Stepwise mutation of an antibody Fv against the TrkA homolog 2 RCK domain

The target was the RCK N-terminal domain of Trk system potassium uptake protein TrkA homolog 2 from Methanosarcina mazei.

Target sequence (residues cited without a prefix): RNRILLIGCGIVGFYLAKIIDKDENADLKVIEYRKSRCIEVAEMLENALILNGDGTDVNLLREENIEDMDVVIAVTDNDEKNLLCSLLAKQMGAKKVIARADRSDYVPLFEMVGIDIAV

Starting Fv (heavy chain H: and light chain L:, each numbered sequentially): VH: EVQLVQSGAEVKKPGESLKISCKGSGYTFTDYAVGWVRQMPGKGLEWMGMILPDTSKAYYSEKFKVQVTISADKSISTAYLQWSSLKASDTAMYYCARDDPRSRKGYDYWGQGTLVTVSS VL: DIVMTQTPLSLSVTPGQPASISCRSSQSLLYRKVKTYLHWYLQKPGQSPQLLIYEISKRASGVPDRFSGSGSGTDFTLKISRVEAEDVGVYYCMQEDLASATFGQGTKVEIK

Predicted structure:
Amino acid sequence: RNRILLIGCGIVGFYLAKIIDKDENADLKVIEYRKSRCIEVAEMLENALILNGDGTDVNLLREENIEDMDVVIAVTDNDEKNLLCSLLAKQMGAKKVIARADRSDYVPLFEMVGIDIAV
Amino acid sequence: EVQLVQSGAEVKKPGESLKISCKGSGYTFTDYAVGWVRQMPGKGLEWMGMILPDTSKAYYSEKFKVQVTISADKSISTAYLQWSSLKASDTAMYYCARDDPRSRKGYDYWGQGTLVTVSS
Amino acid sequence: DIVMTQTPLSLSVTPGQPASISCRSSQSLLYRKVKTYLHWYLQKPGQSPQLLIYEISKRASGVPDRFSGSGSGTDFTLKISRVEAEDVGVYYCMQEDLASATFGQGTKVEIK
Repeated sequence: RNRILLIGCGIVGFYLAKIIDKDENADLKVIEYRKSRCIEVAEMLENALILNGDGTDVNLLREENIEDMDVVIAVTDNDEKNLLCSLLAKQMGAKKVIARADRSDYVPLFEMVGIDIAV
Repeated sequence: EVQLVQSGAEVKKPGESLKISCKGSGYTFTDYAVGWVRQMPGKGLEWMGMILPDTSKAYYSEKFKVQVTISADKSISTAYLQWSSLKASDTAMYYCARDDPRSRKGYDYWGQGTLVTVSS
Repeated sequence: DIVMTQTPLSLSVTPGQPASISCRSSQSLLYRKVKTYLHWYLQKPGQSPQLLIYEISKRASGVPDRFSGSGSGTDFTLKISRVEAEDVGVYYCMQEDLASATFGQGTKVEIK
């Protein structure tokens, strides 16, 4: 089974989470910063593990075995946070890291560190 | 210097209404849940419910869901616990506490408690 | 609802001796859809409760290292390696998820 960590479950994150949540070959964990959003999302997703936390929290990432993740996807609405989450994920041994970047001037920074960009 | 300061002790009769308060200071009030915990005389702690001040949504244990109303006024960093009609069995100490699950420390700061006495 | 059951409910300890408190959940706290956490609180006589241990084994700020927590699944333990007079009070375990929490019944610790 593919182990997937999704960081951020706003509008974009939730659409991704719904698709992945229905995939029988996927094991989805979701980290969402806002407690109120976690409660909403937990009602709408069937299988995903929902964690209320900060995607830059190294202790949380270690506890959730980020080094064993096949894919880490950082899709918050904050490009700086997505970069930091992605750097941490890559440095901690995640196999593949994908990040959202809304600002085109940040794209070279993501590419420089080997992080794939999502639309 | 995080503090939760509760309103003072109350002596009431059955059937009266009551609203007690919990004012948070030294932190961003809307970033944290506020929980309410009852302790009947000589008894243990009971979780009553909580409020998310950012959305004003309250969540209740099944036991307390119809007995109390939990609310907040984020403009003054204050959470409330309210009864429309007190019973003698509501005599207890009531604590508020702050919860930040983002640090995953549970209820890290507690108010001093509000003693509510309901007797005829 | 998850029920938290503590044993013993009362404990009388000679100063300097170890103490151990058990907490058992009615359902496993592992592999839940919403991440669920286990904490320990101490309520000293006449005081508000205070956080002692969070996430099973992590000591809160200012908590001496004679306090340790362990466990997984349904079985959790709080240990005091050497009980001191200041450790008197009632100890509670608590499980917490996003929208709910449940306390154990409490364990009263006294010095004999």

All structures and binding effects described here were predicted by computation and await experimental testing.

The first step, H:T28D + H:L52F + H:P101D + L:S100T, ranked level with the starting Fv, which remained the template. H:P101 had rested against target N52. In a shifted pose, the aspartate formed a salt bridge with R34 and hydrogen bonds with K35 and S36, while H:F52 extended its packing to I39. These gains may have been offset as H:R104 left L60 and E63 and H:M50 left K35. The other mutated sites made no stable contact.

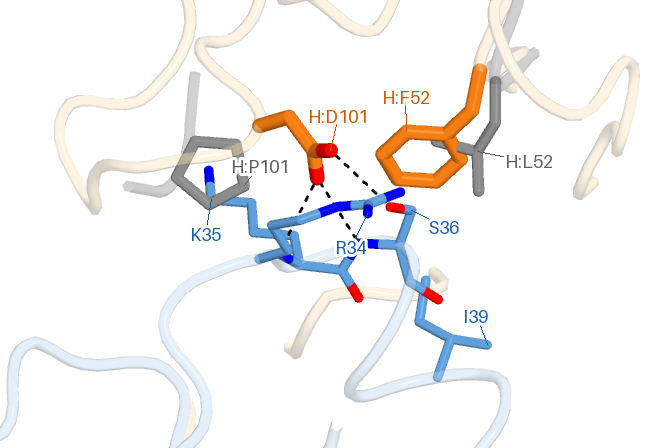
H:P101D and H:L52F near target R34, K35, S36 and I39, with the template overlaid on the new pose (old side chains gray, new ones orange, target residues blue). These views use one predicted model apiece and draw its polar contacts as dashes; a bond that most other predictions lack is treated as absent in the text.

In step 2, H:T55V + H:P101R underperformed in silico. H:R101 lay against target K35 and made a backbone hydrogen bond to N52, while position H:55 still only grazed S36. H:M50 lost its contact with K35, and L:K35 lost its backbone pairing with I50. A positive side chain beside the target lysine was a plausible liability.

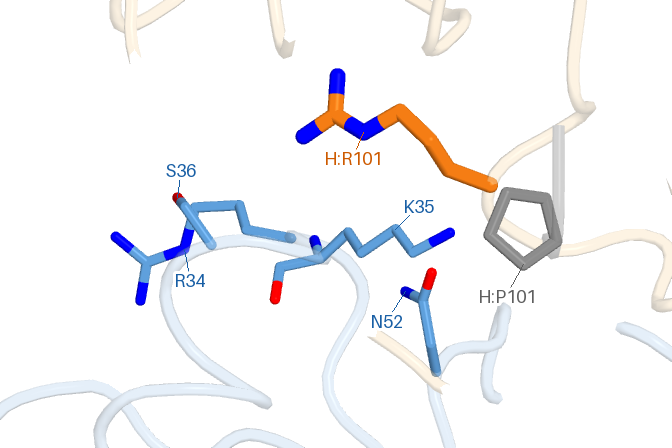
H:P101R with target R34, K35, S36 and N52.

Step 3, L:R32M + L:L98D, was strongly disfavored by the calculation. L:L98 had packed against target C38 and I39, whereas L:R32 had merely brushed L49. The variant could not be placed reliably, so its contacts were uncertain, but putting a carboxylate on a nonpolar patch seemed the likelier cause.

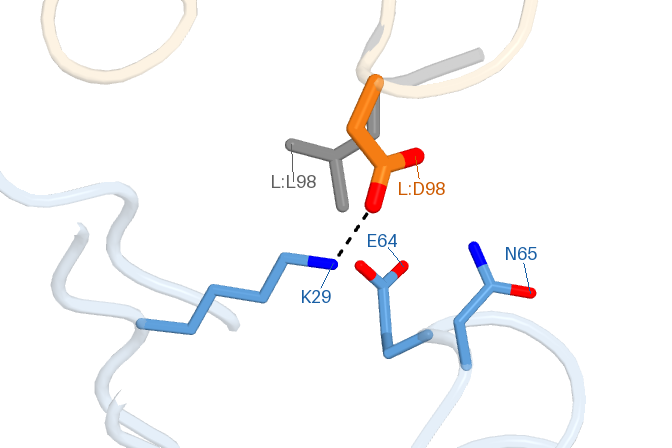
L:L98D with target K29, E64 and N65, the template overlaid on the new pose.

Step 4 combined H:T55W + H:Y59F + L:K35V + L:E55H and ranked far worse. No dependable pose emerged. In the template, L:K35 had lain against target L51 and formed a salt bridge with E64, which valine could not retain. H:Y59 had covered I39, H:T55 had skimmed S36 and L:E55 had sat near the like-charged E63, so the cost could not be assigned to one mutation.

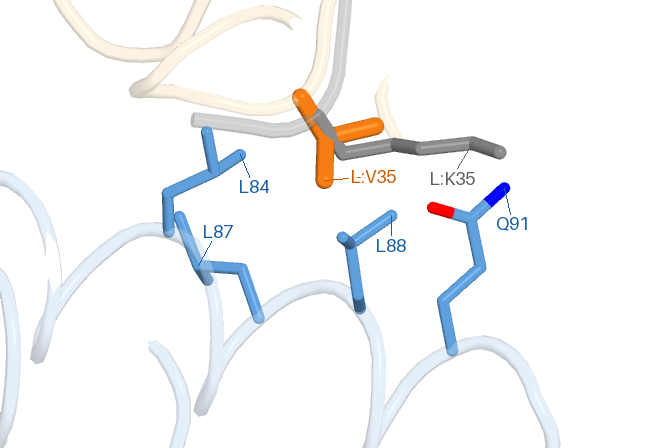
L:K35V with target L84, L87, L88 and Q91, the template overlaid on the new pose.

H:M50V + H:R102F + L:K35Y + L:E55K, in step 5, was far inferior by the score, with no trustworthy binding geometry. The set removed the lysine that paired with target E64, the arginine that hydrogen-bonded to Y33 and the methionine that packed against K35. Any benefit from placing a positive charge near E63 could not be discerned.

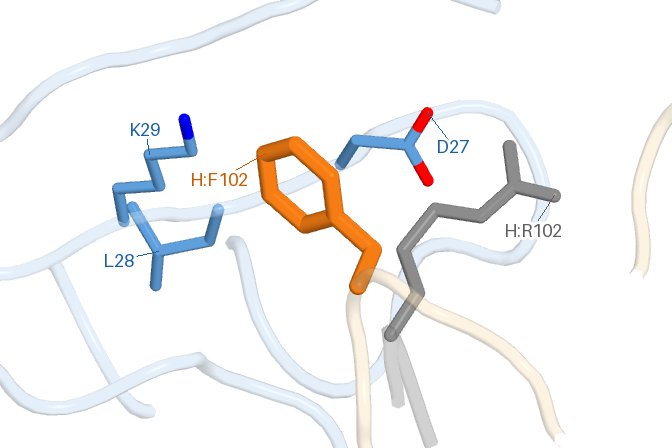
H:R102F with target D27, L28 and K29, the template overlaid on the new pose.

In step 6, H:D54E + H:P101D left the ranking essentially unchanged. Both new carboxylates formed salt bridges with target R34, as did H:D31, and H:D101 hydrogen-bonded to the K35 backbone. However, H:R102 came close to the like-charged R34, H:M50 and H:L52 lost their packing against K35, and H:R104 parted from D57. As in step 1, engagement of R34 appeared to come at the expense of existing contacts.

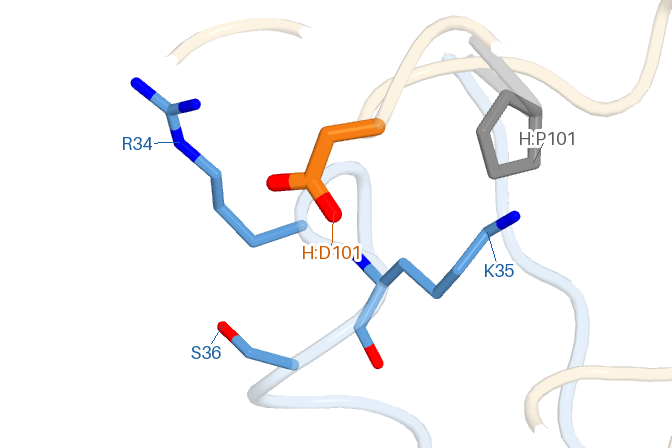
H:P101D with target R34, K35 and S36, the template overlaid on the new pose.

The calculation disfavored step 7, L:R32Y + L:K58N. Neither new side chain held a stable contact. The salt bridge from L:K58 to target E63 disappeared, along with those from H:R104 to D57 and E63. New contacts elsewhere, including H:D54 with R34, apparently did not make up for the poorer charge pairing at this acidic patch.

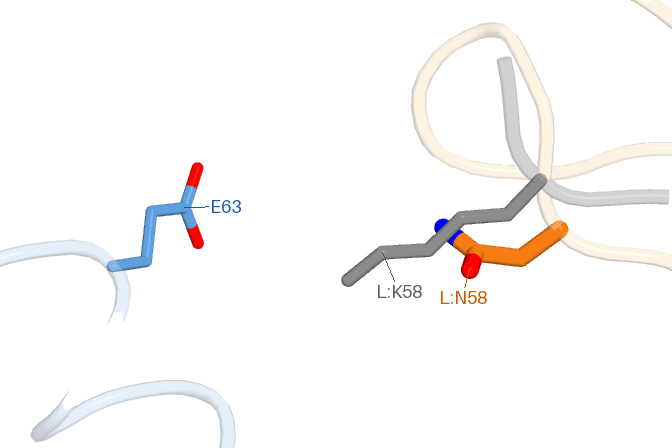
L:K58N with target E63.

Step 8, H:T55V + H:D100N + L:Y31G + L:V34G, outperformed the template in silico, and all four mutations were carried forward. H:V55 packed against target S36, which threonine had only grazed. The glycines made marginal contact around L49 and I50, and position H:100 had no stable target contact before or after. These small differences did not explain the gain, although altered loop flexibility or the removal of a negative charge may have contributed.

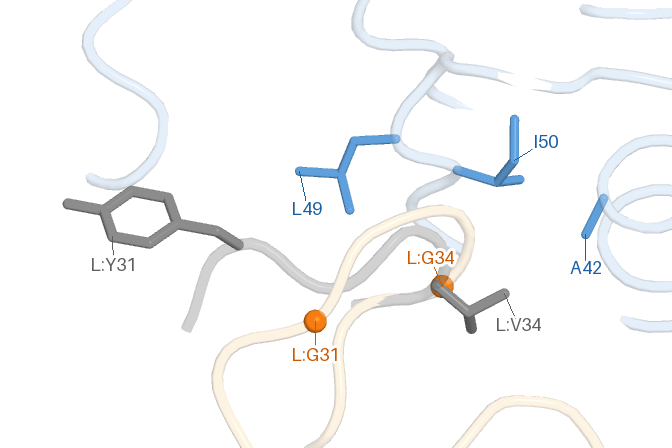
L:V34G and L:Y31G with target A42, L49 and I50.

Against this new template, H:M50R + L:R32T in step 9 ranked far worse and yielded no reliable pose. H:M50 had flanked target K35, while L:R32 had only lightly touched N47 and L49. Arginine at H:50 would have brought bulk and positive charge next to the target lysine, a likely but unisolated cause.

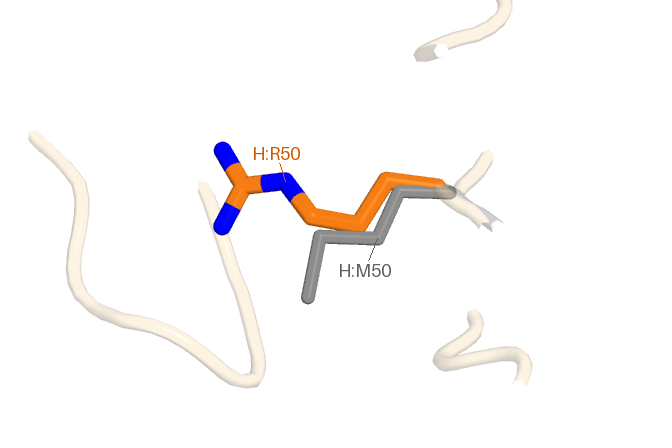
H:M50R, with the template overlaid on the new pose.

Step 10, L:L98E + L:A99M, underperformed severely in silico, and the variant's placement was uncertain. Both original residues had packed against target I39, and L:L98 also against C38. Together with step 3, this suggested that the patch tolerated an acidic side chain poorly, although the larger methionine could also have crowded it.

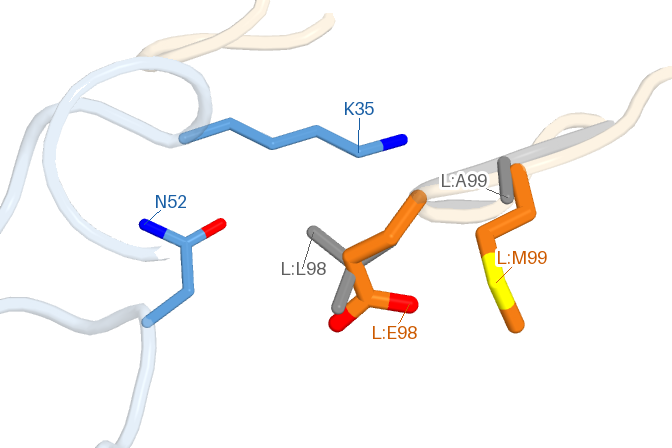
L:L98E and L:A99M with target K35 and N52, the template overlaid on the new pose.

In step 11, H:V55T + H:P101D was far superior by the score and became the template. The restored threonine again only grazed target S36. H:D101 replaced a faint contact with N52 by a salt bridge to K35, joining H:D99 at that lysine, and H:A33 now packed against it too. In steps 1 and 6, with a different template and other accompanying mutations, the same aspartate had paired with R34 while existing contacts were lost. Here it reinforced the K35 site without such losses, which probably accounted for the difference.

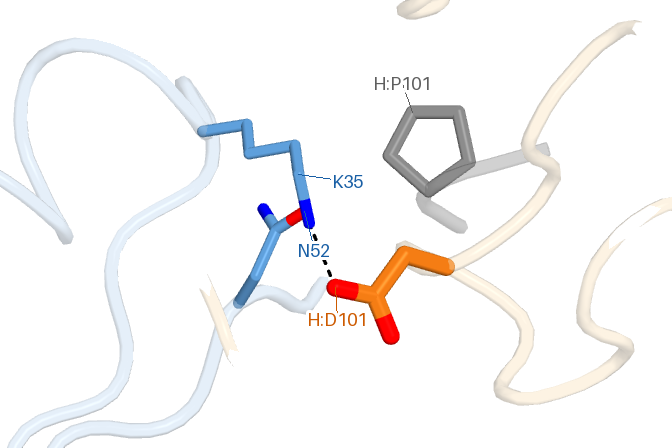
H:P101D with target K35 and N52.

Step 12 introduced H:L52F + H:R102S + H:D108A + L:Y37R and ranked far worse. H:F52 reached target I39, H:S102 lay along Y33, G53 and D54, and L:R37 formed a salt bridge with E63, while position H:108 remained without stable contact. Target K35, however, lost its packing with H:A33 and H:M50 and its salt bridge with H:D101. Disruption around this lysine may have outweighed the added contacts.

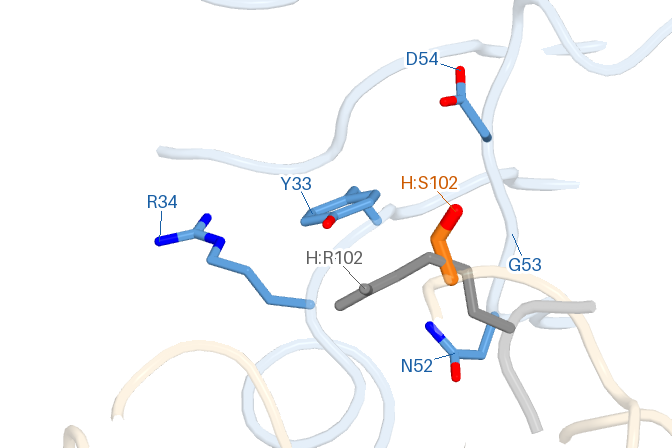
H:R102S with target Y33, R34, N52, G53 and D54.

H:Y59M + H:R102E, in step 13, was inferior by the score. Methionine preserved the packing against target I39. Glutamate, by contrast, gave up the arginine's contacts with Y33 and G53 and only brushed the like-charged D57. Although H:D31 gained contacts with Y33 and R34, the salt bridges from H:D101 to K35 and from H:R104 to D57 were lost, making the charge reversal the more probable cause.

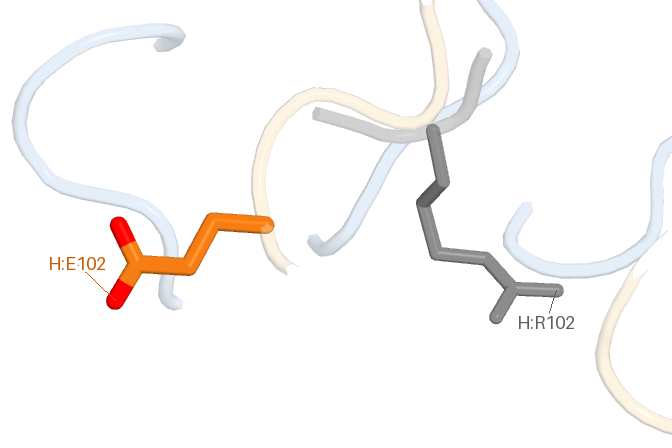
H:R102E, with the template overlaid on the new pose.

Step 14, H:T55V + L:L30D, was neither favored nor disfavored and was not retained. Valine again packed against target S36, and position L:30 had no lasting contact in either form. H:D101 added packing against K35, but H:D99 lost its salt bridge there and L:K33 withdrew from A42, changes that may have roughly canceled.

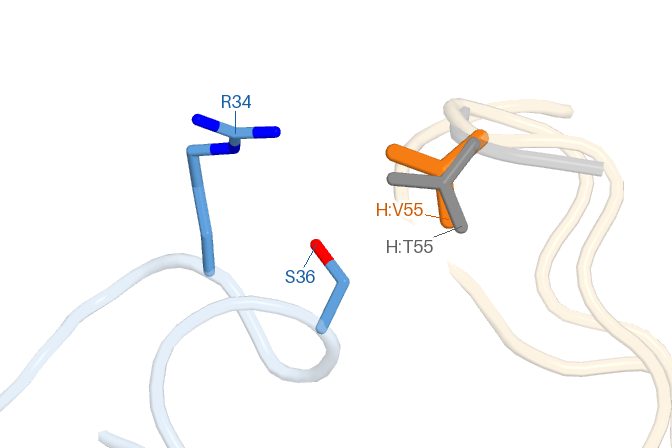
H:T55V with target R34 and S36.

In step 15, H:T55V + L:T36P performed on a par with the template, which was kept. The valine contact with target S36 returned, and L:P36 did not engage the target. H:D101 and H:R102 gained packing against K35 and N52, respectively, while L:K33 left E46 and L:R32 approached the like-charged R1. This second neutral result with H:V55 supported the inference that the gain in step 11 had come mainly from H:P101D.

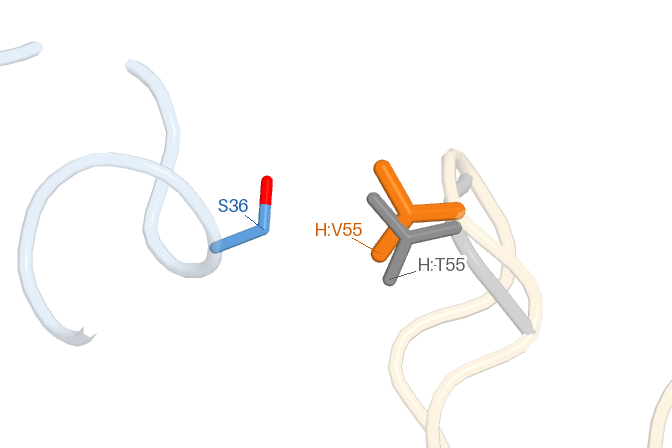
H:T55V with target S36.

Step 16, H:A33G + L:D97L, was heavily disfavored by the calculation and gave no credible pose. Both original residues had bordered target K35, H:A33 packing against it and L:D97 touching it lightly. Removing a methyl group and a nearby negative charge may have degraded the lysine's pocket, although an effect on loop structure was also possible.

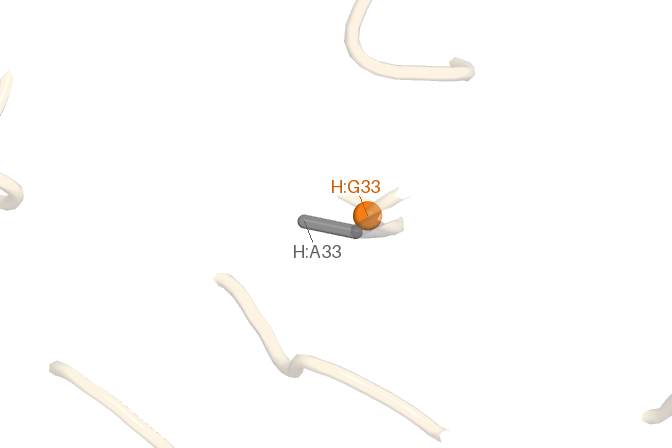
H:A33G, with the template overlaid on the new pose.

In step 17, H:D101S + L:G34V ranked slightly better and was adopted. Serine exchanged the salt bridge with target K35 for hydrogen bonds to both K35 and N52, while H:D99 continued to supply a countercharge. The restored L:V34 made no stable contact, and L:K33 lost its packing against A42. A small polar residue thus appeared sufficient at H:101, although the modest gain could not be credited to either mutation alone.

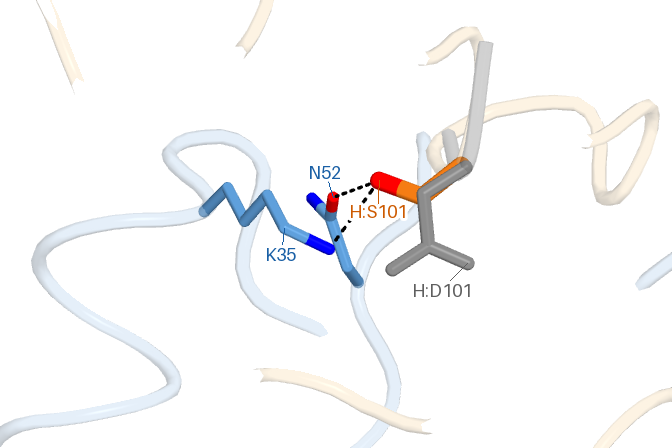
H:D101S with target K35 and N52.

The product of step 17 was the best design overall. It differed from the starting Fv by H:D100N + H:P101S + L:Y31G, ranked far better than that Fv, and had a confidently predicted interface.

Final Fv: VH: EVQLVQSGAEVKKPGESLKISCKGSGYTFTDYAVGWVRQMPGKGLEWMGMILPDTSKAYYSEKFKVQVTISADKSISTAYLQWSSLKASDTAMYYCARDNSRSRKGYDYWGQGTLVTVSS VL: DIVMTQTPLSLSVTPGQPASISCRSSQSLLGRKVKTYLHWYLQKPGQSPQLLIYEISKRASGVPDRFSGSGSGTDFTLKISRVEAEDVGVYYCMQEDLASATFGQGTKVEIK

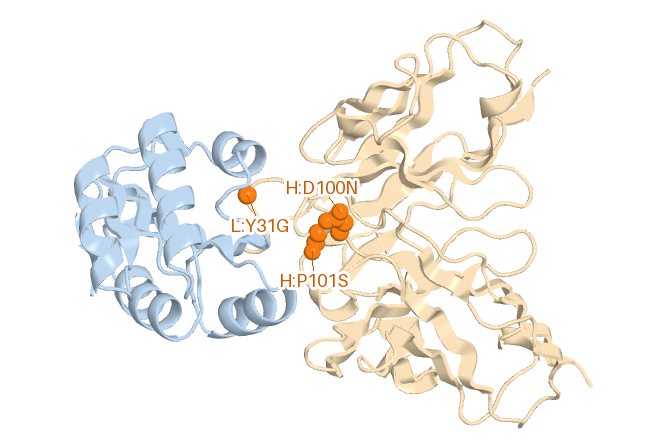
The final complex, with the target in pale blue, the binder in pale orange and side chains that differ from the start as orange spheres.

Taken together, the predictions favored a binder that enclosed target K35, with nonpolar packing from H:A33, H:M50 and H:L52, a negative charge at H:D99, and serine or aspartate at H:101 directed toward the lysine. Beside this site, they favored hydrophobic cover of C38 and I39 by L:L98, and of I39 by H:Y59. The acidic part of the target was matched by long basic side chains, with H:R104 at D57 and E63, L:K58 at E63 and L:K35 at E64. H:R102 and L:K33 added hydrogen bonds to the target backbone at Y33 and L45. H:N100 and L:G31 were retained, but their individual contributions remained unresolved.

The calculation disfavored variants that placed arginine beside target K35, put an acidic residue at L:98, or replaced the basic residues at H:102, L:35 or L:58, although each such mutation was tested only alongside others. New contacts with R34 or I39 brought no predicted advantage when the existing ones around K35 or the acidic patch were lost.